# Side-chain replacements in a minibinder against a Pseudonocardia lactoylglutathione lyase family enzyme

An aspartate on a loop of the target, just ahead of a strand, offers a binder both its backbone and its negative charge. Beside it lies a patch of small and branched hydrophobic side chains, bordered by a glutamate and a glycine-rich turn. The target is a catechol 2,3-dioxygenase-like lactoylglutathione lyase family enzyme from Pseudonocardia, and its partner is a 78-residue minibinder.

Target sequence: MAFPGLQHIAITVTDLERSTQWYSRLFGADPVLDEDEEGGQFHHTVYALDGGMLFGLHTHHGKESGDAADEHRTGLDHVGFAVGSHAELEQWAKKLDELGIANGGVKKAHYGSGVSFRDPDNIGLEFFTGPE

Starting design: QKTYSELSEEEALRLLQKLALEVFRELMRAAGRDPDNPNYIRVLMRGVRRKLPELRKLTEEEAREVLEERIRRGFGIQ

Predicted structure:
Amino acid sequence: MAFPGLQHIAITVTDLERSTQWYSRLFGADPVLDEDEEGGQFHHTVYALDGGMLFGLHTHHGKESGDAADEHRTGLDHVGFAVGSHAELEQWAKKLDELGIANGGVKKAHYGSGVSFRDPDNIGLEFFTGPE
Amino acid sequence: QKTYSELSEEEALRLLQKLALEVFRELMRAAGRDPDNPNYIRVLMRGVRRKLPELRKLTEEEAREVLEERIRRGFGIQ
Repeated sequence: MAFPGLQHIAITVTDLERSTQWYSRLFGADPVLDEDEEGGQFHHTVYALDGGMLFGLHTHHGKESGDAADEHRTGLDHVGFAVGSHAELEQWAKKLDELGIANGGVKKAHYGSGVSFRDPDNIGLEFFTGPE
Repeated sequence: QKTYSELSEEEALRLLQKLALEVFRELMRAAGRDPDNPNYIRVLMRGVRRKLPELRKLTEEEAREVLEERIRRGFGIQ
């Protein structure tokens, strides 16, 4: 029996309204859910990404640490979004520029190519395509 | 003409979820996207439940328009 695929990711953010505006611009879509979860443990906005994966932004009603993300701290290093080709990767790099999102431009490595950038809490994000 | 307010909560939810799925599938097919993805359908159904008090005040025609707009925005369909 094959191990199941990734169904969703959730990230904790310091300012849900700010991050929801930012991710809505990045994704070109509104959240499909905006709600307090059962038991009042957190509030989230949730996006439906291509292929059915869900991407959640969470706040924990002030219990979050408030620190920016730092990939040198043990935990999540970054999140990568699949892009189908190098040409598409270049289009997404241009889109980041149009959105005013600082990025490192297209970088090549033996395992593929990517464009790296940061969300409002410094969480590492990447568009990625395998080697051609 | 008639709204879903005259129905029980359960029947209104059932009919509005059916309408939402119909609209969703039409839009997804037109956009060349997967109309049967279970994660999409799950969040769609939950969204209708969350908005039931608002949606049940509408006629079927009004509800269809609202759902189309929300589905386009939520799933990034131009």

All structures and binding outcomes described here are computed predictions, not measurements.

At the start, the binder's second helix crosses the site. Its N39 and Y40, with N37 from the preceding loop, meet the target's turn at G51 and G52. Binder V43 rests on target V32, L33 and L54, while R46 and R50 form salt bridges with target E35. From the third helix, R73 engages the loop aspartate, target D30, and F75 lies against target V32 and A48. Each trial modifies the best design so far, called the incumbent, and is compared with it.

## Trial 1: F75→L

Replacing binder F75 with leucine gives a far poorer predicted binder. The phenyl ring covers target V32 and A48, whereas the variant cannot be placed reliably on the target. Leucine is also hydrophobic, so the ring's size or flat shape probably matters.

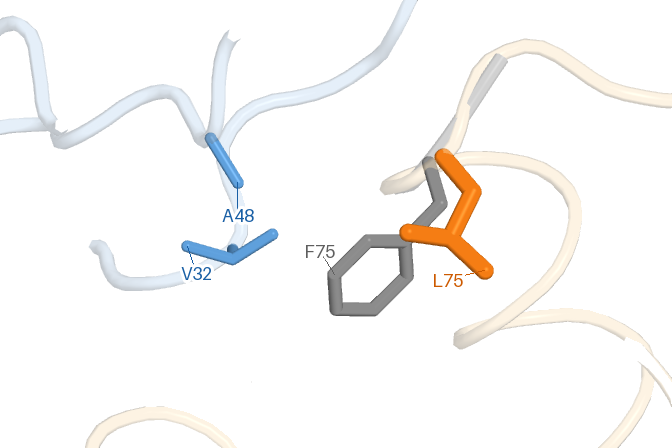
Binder F75→L beside target V32 and A48, with the old side chain in gray, the new one in orange and target residues in blue. Each close-up shows one of several predicted models, with close polar atoms joined by dashes; the text follows the consensus of the predictions, so the two can differ.

## Trial 2: F75→V

With F75→V, the design comes out far behind in the prediction. Again no dependable bound structure emerges. Valine is shorter than leucine and less suited to a helix, and neither appears able to stand in for the ring on target V32 and A48.

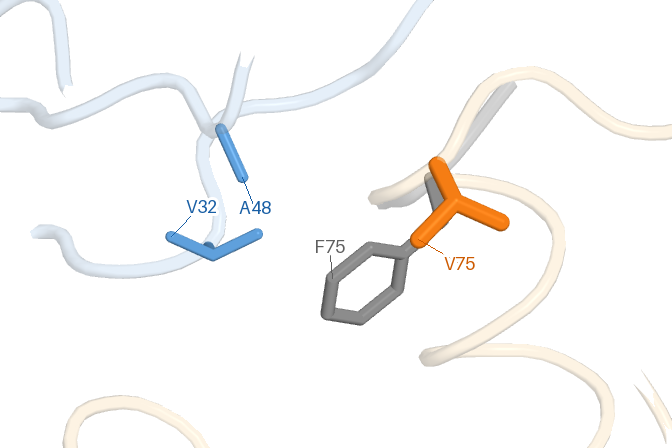
Binder F75→V with target V32 and A48.

## Trial 3: Y40→W and G47→F

Together, Y40→W and G47→F in the second helix make a poorer predicted binder. Tryptophan stays against target A48 and G52 and reaches D50. It keeps the tyrosine's hydrogen bond to the target backbone at L49 but loses those at G51 and G52. Binder F47 only grazes target V32 and L33. The lost bonds may explain the decline, although neither replacement is tested alone.

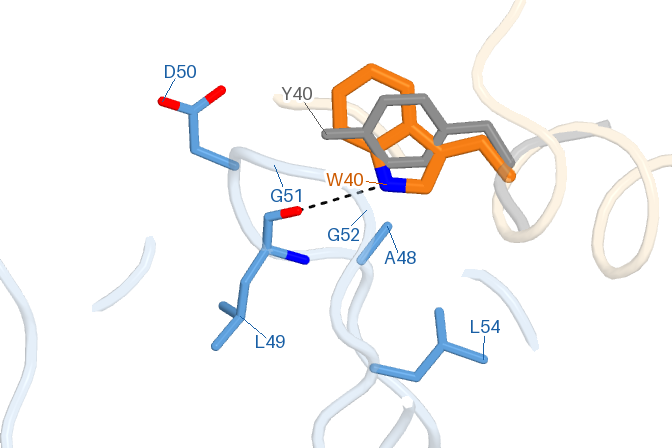
Binder Y40→W with target A48 through G52 and L54.

## Trial 4: R46→V

The R46→V variant falls behind the incumbent in the prediction. Arginine reaches from the second helix across target L33 to pair with target E35. Valine keeps only the L33 contact, which suggests that reaching the acidic edge of the patch is useful.

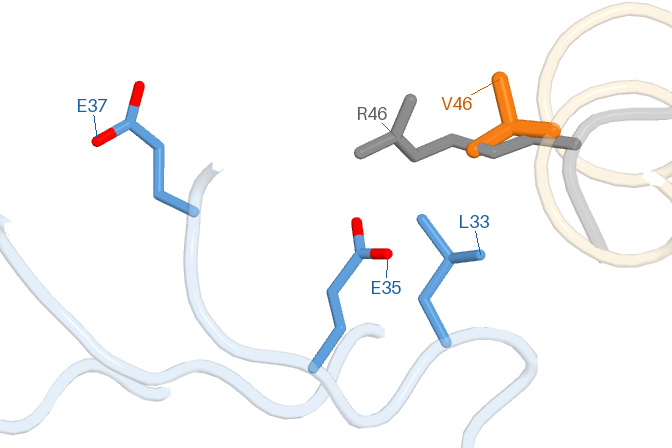
Binder R46→V with target L33, E35 and E37.

## Trial 5: R73→I and F75→A

Combining R73→I with F75→A yields a far poorer predicted binder. The third helix gives up both the charge that pairs with target D30 and the ring that covers target V32 and A48, and no reliable complex is modelled. Given the earlier F75 trials, losing the ring could be sufficient.

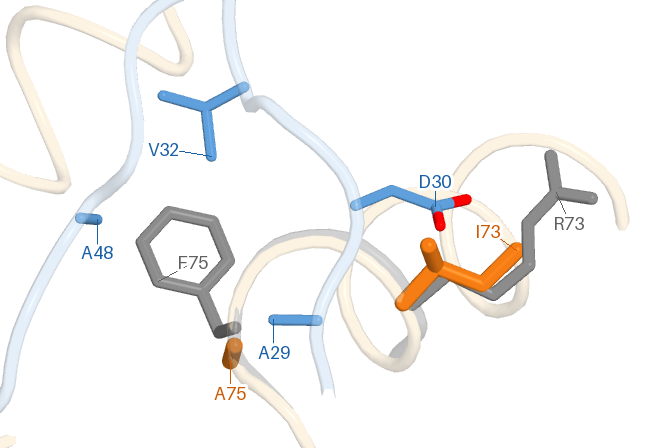
Binder R73→I and F75→A, laid onto the earlier design's pose, with target A29, D30, V32 and A48.

## Trial 6: R73→Y

On its own, R73→Y puts the design far behind in the prediction. Arginine lies against target D30, forms a salt bridge with it and shares a backbone-to-backbone hydrogen bond. Neutral tyrosine cannot supply the salt bridge, a plausible cause, but the variant's placement is too uncertain to show which contacts survive.

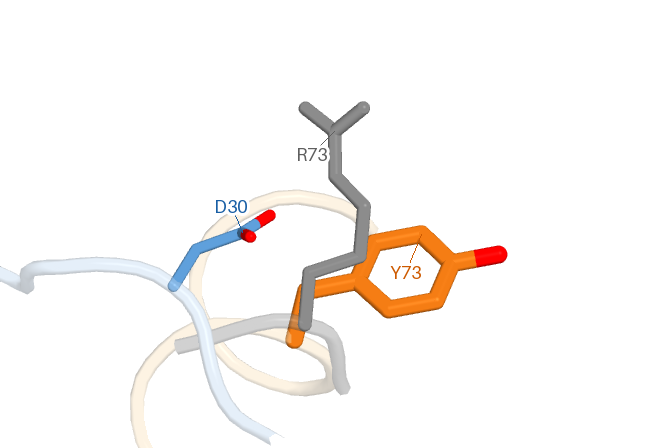
Binder R73→Y with target D30.

## Trial 7: N39→P and R73→I

The pair N39→P and R73→I is also a far poorer predicted binder, with no trustworthy bound arrangement. Proline lacks the amide with which N39 can hydrogen bond to target Q7 and the G52 backbone, and isoleucine has no charge to offer target D30. The two effects cannot be separated.

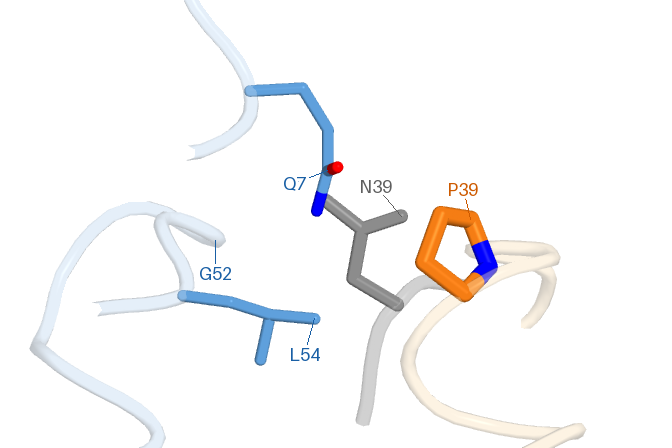
Binder N39→P with target Q7, G52 and L54.

## Trial 8: N39→T

Threonine in place of binder N39 comes out behind in the prediction. It touches target L54, but the asparagine's packing and hydrogen bonds at target Q7 and G52 disappear, as does the bond from binder N37 to the target G51 backbone. The longer asparagine side chain seems to help seat this end of the second helix on the turn.

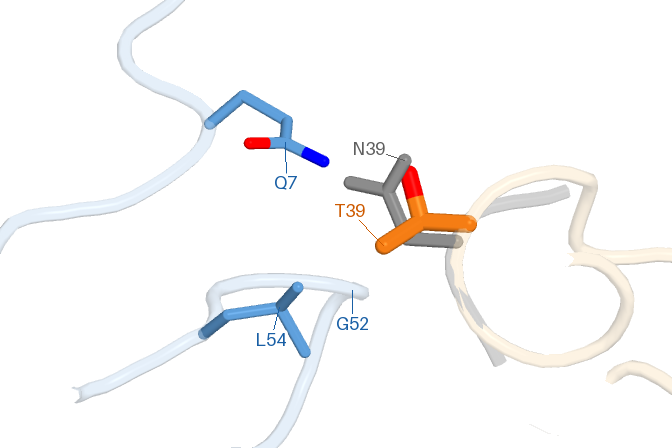
Binder N39→T with target Q7, G52 and L54.

## Trial 9: R50→S

Replacing binder R50 with serine gives a better predicted binder, which becomes the incumbent. The arginine's packing and salt bridge with target E35 give way to a hydrogen bond to the same residue. Binder R46 already pairs with that glutamate, so a second long, flexible cation one helical turn away may cost more than it contributes.

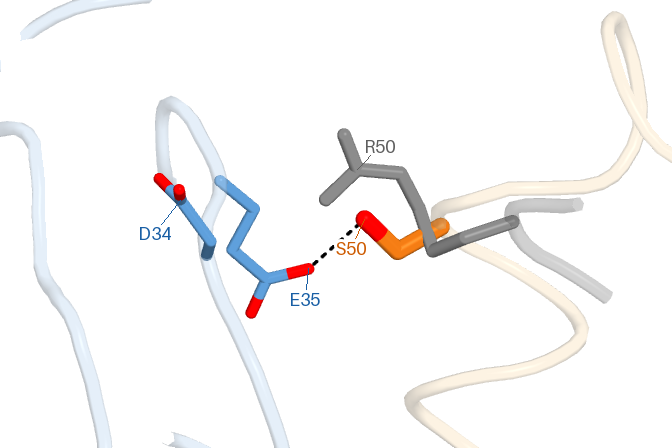
Binder R50→S with target D34 and E35.

## Trial 10: Q1→G

The Q1→G variant is about level with the incumbent in the prediction and is not kept. Neither residue at the binder's N-terminus makes lasting contact with the target. Binder V43 loses its contact with target L54, at no evident cost.

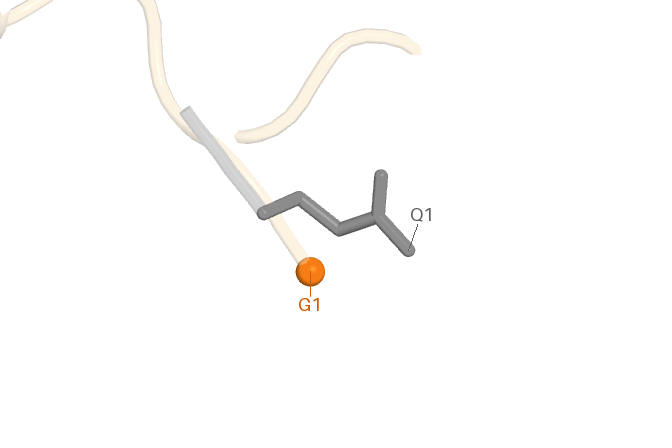
Binder Q1→G, with no target residue near enough to be drawn.

## Trial 11: N37→Q and V43→F

With N37→Q and V43→F, the design comes out behind in the prediction. Glutamine rests against target G52 instead of bonding to the G51 backbone. Phenylalanine keeps the valine's contacts with target V32, L33 and L54 and adds target V46. Wider contact is therefore no guarantee of improvement: the ring may crowd the interface, or the lost hydrogen bond may dominate.

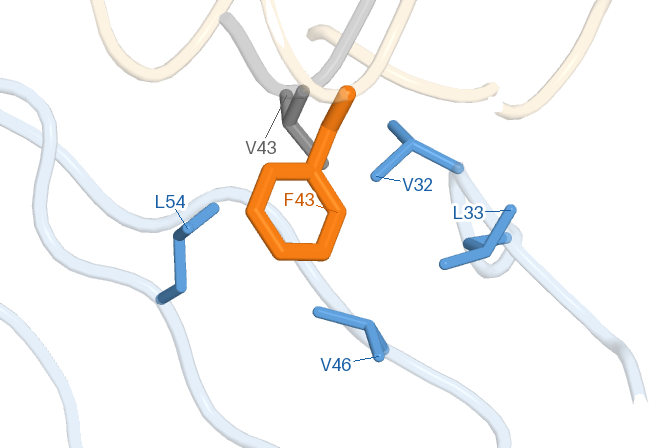
Binder V43→F with target V32, L33, V46 and L54.

## Trial 12: Y40→F and S50→R

Pairing Y40→F with S50→R produces a poorer predicted binder. Phenylalanine retains target A48 and G52 and gains L54, but the hydrogen bond to the target L49 backbone is gone. The restored arginine lies against target E35 without the serine's hydrogen bond. Because this reverses a favorable replacement, the decline cannot be assigned to the missing tyrosine hydroxyl alone.

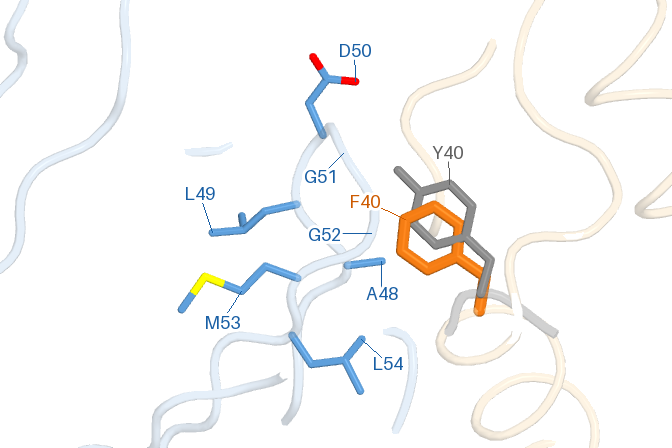
Binder Y40→F with target residues A48 through L54.

## Trial 13: R46→L and G47→E

Together, R46→L and G47→E leave the prediction essentially unchanged, and the incumbent stays. Leucine keeps the contact with target L33 but forfeits the salt bridge to target E35. Where glycine only brushes target V32 and L33, glutamate packs against them and hydrogen bonds to the target D34 backbone. That gain may offset the loss.

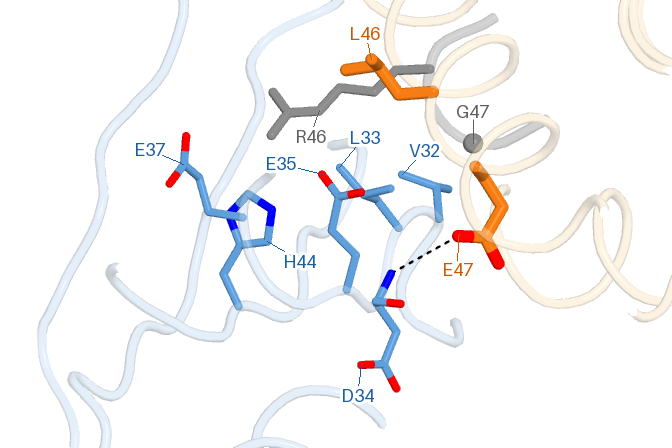
Binder R46→L and G47→E with target V32 through E35, E37 and H44.

## Trial 14: R73→Y

Made in the design carrying S50, R73→Y gives a poorer predicted binder. This time the complex can be interpreted. Tyrosine preserves the packing and backbone hydrogen bond with target D30, but the salt bridge is lost, and binder V43 parts from target L54. Charge is thus a likely part of the arginine's value.

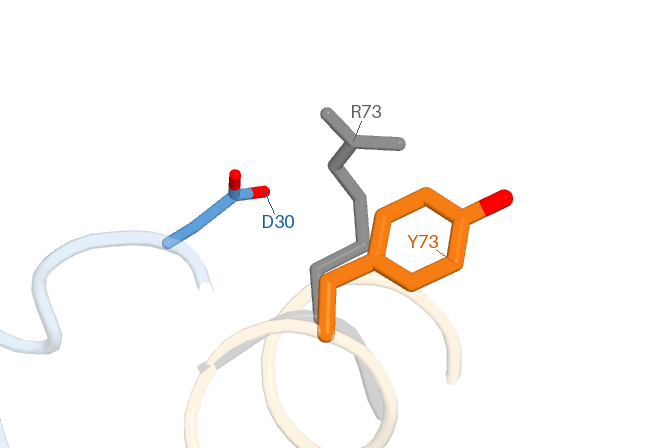
Binder R73→Y beside target D30.

## Trial 15: R42→F and G47→A

With R42→F and G47→A, the design comes out ahead in the prediction, and both replacements are carried forward. Binder R42 has no stable partner on the target, whereas phenylalanine reaches target L54. Alanine, like glycine, only skims target V32 and L33, but it generally favors helix formation. Added hydrophobic contact, a steadier second helix or both could be responsible.

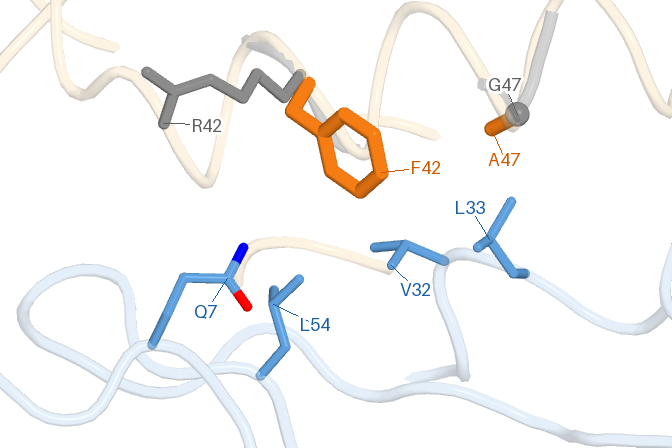
Binder R42→F and G47→A with target Q7, V32, L33 and L54.

## Trial 16: R73→Y

Applied to the incumbent that now includes F42 and A47, R73→Y falls behind in the prediction. Packing and backbone bonding with target D30 persist, and the salt bridge is the only contact lost. This strengthens the inference that the position benefits from a positive charge.

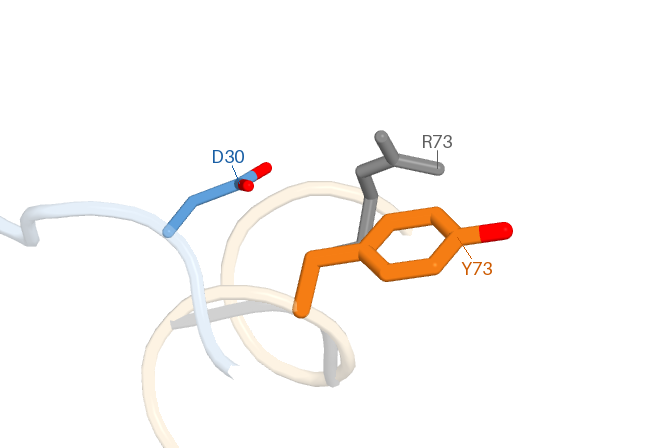
Binder R73→Y shown against target D30.

## Trial 17: Y40→M and R46→F

The combination of Y40→M and R46→F is a far poorer predicted binder. Methionine touches target D50 and G52 but loses A48 and the hydrogen bonds to the L49 and G51 backbone. Phenylalanine lies on target L33 and E35 with no salt bridge, and binder F42 leaves target L54. Removing polar anchors at two points along the helix may account for the size of the decline.

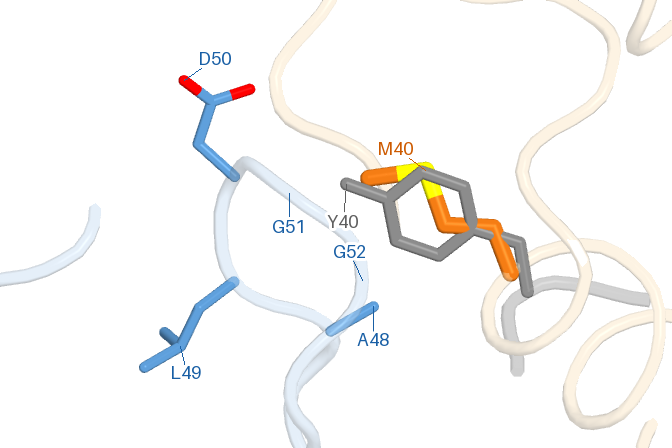
Binder Y40→M with target residues A48 through G52.

## Trial 18: G74→A and G76→R

The combination of G74→A and G76→R is a better predicted binder and becomes the incumbent. Both glycines, which flank binder F75, make only glancing contact with the target. Alanine, in the third helix, settles on target V32. Arginine, in the following loop, lies along target G28 and A29 and hydrogen bonds to the target A48 backbone. Binder A47 now packs against target V32, while binder F42 loses target L54. Fuller contact around F75 probably helps, though neither replacement can be credited separately.

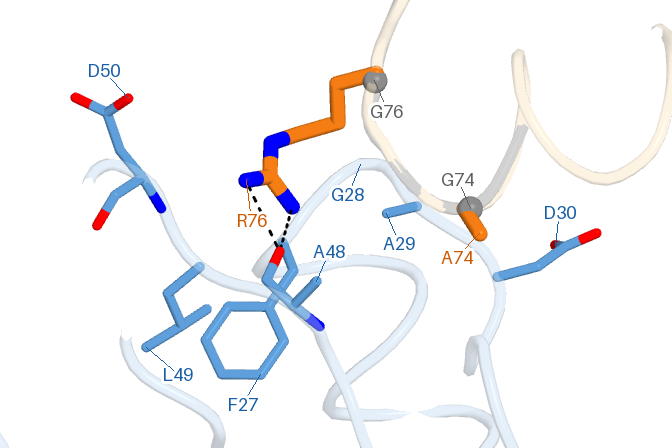
Binder G74→A and G76→R with target F27 through D30 and A48 through D50.

## The design with R42→F, G47→A, R50→S, G74→A and G76→R

The last incumbent is the best design overall. It is a far better predicted binder than the starting design, and its interface is modelled with confidence.

Final design: QKTYSELSEEEALRLLQKLALEVFRELMRAAGRDPDNPNYIFVLMRAVRSKLPELRKLTEEEAREVLEERIRRAFRIQ

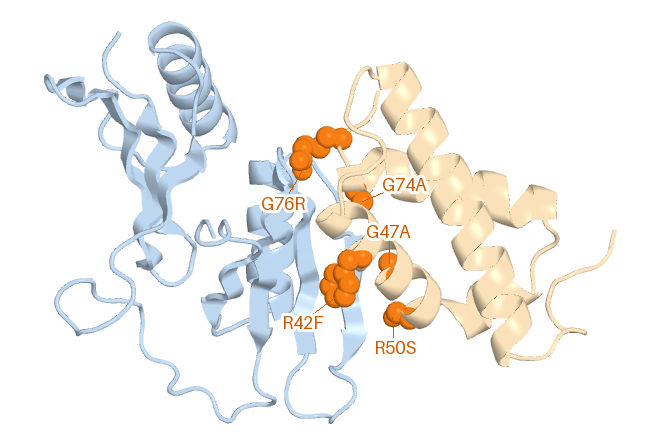
The whole final complex, with the target in pale blue, the binder in pale orange and side chains that differ from the start as orange spheres.

## What the target asks of a binder

The predictions favor a hydrophobic center held between polar anchors. On the binder's third helix, they favor phenylalanine at position 75 over target V32 and A48, and arginine at 73 against target D30. At the target's glycine-rich turn, they favor binder N37, N39 and Y40, which hydrogen bond to exposed backbone, although only N39 is tested alone. Between these regions, binder V43 suits the hydrophobic patch, and target E35 is best served, among the combinations tried, by binder R46 with a small polar serine at 50.

The predictions also favor alanines at binder positions 47 and 74, next to target V32, and an arginine at 76 that reaches the target backbone. These arrive in paired replacements, as does F42, whose contact with target L54 does not persist, so their individual worth is uncertain.

The changes to avoid, as predicted, are smaller aliphatic residues at binder position 75, neutral residues at 73, and loss of the R46 salt bridge without a compensating contact. Variants that trade hydrogen bonds at the target's turn for other packing also consistently come out behind.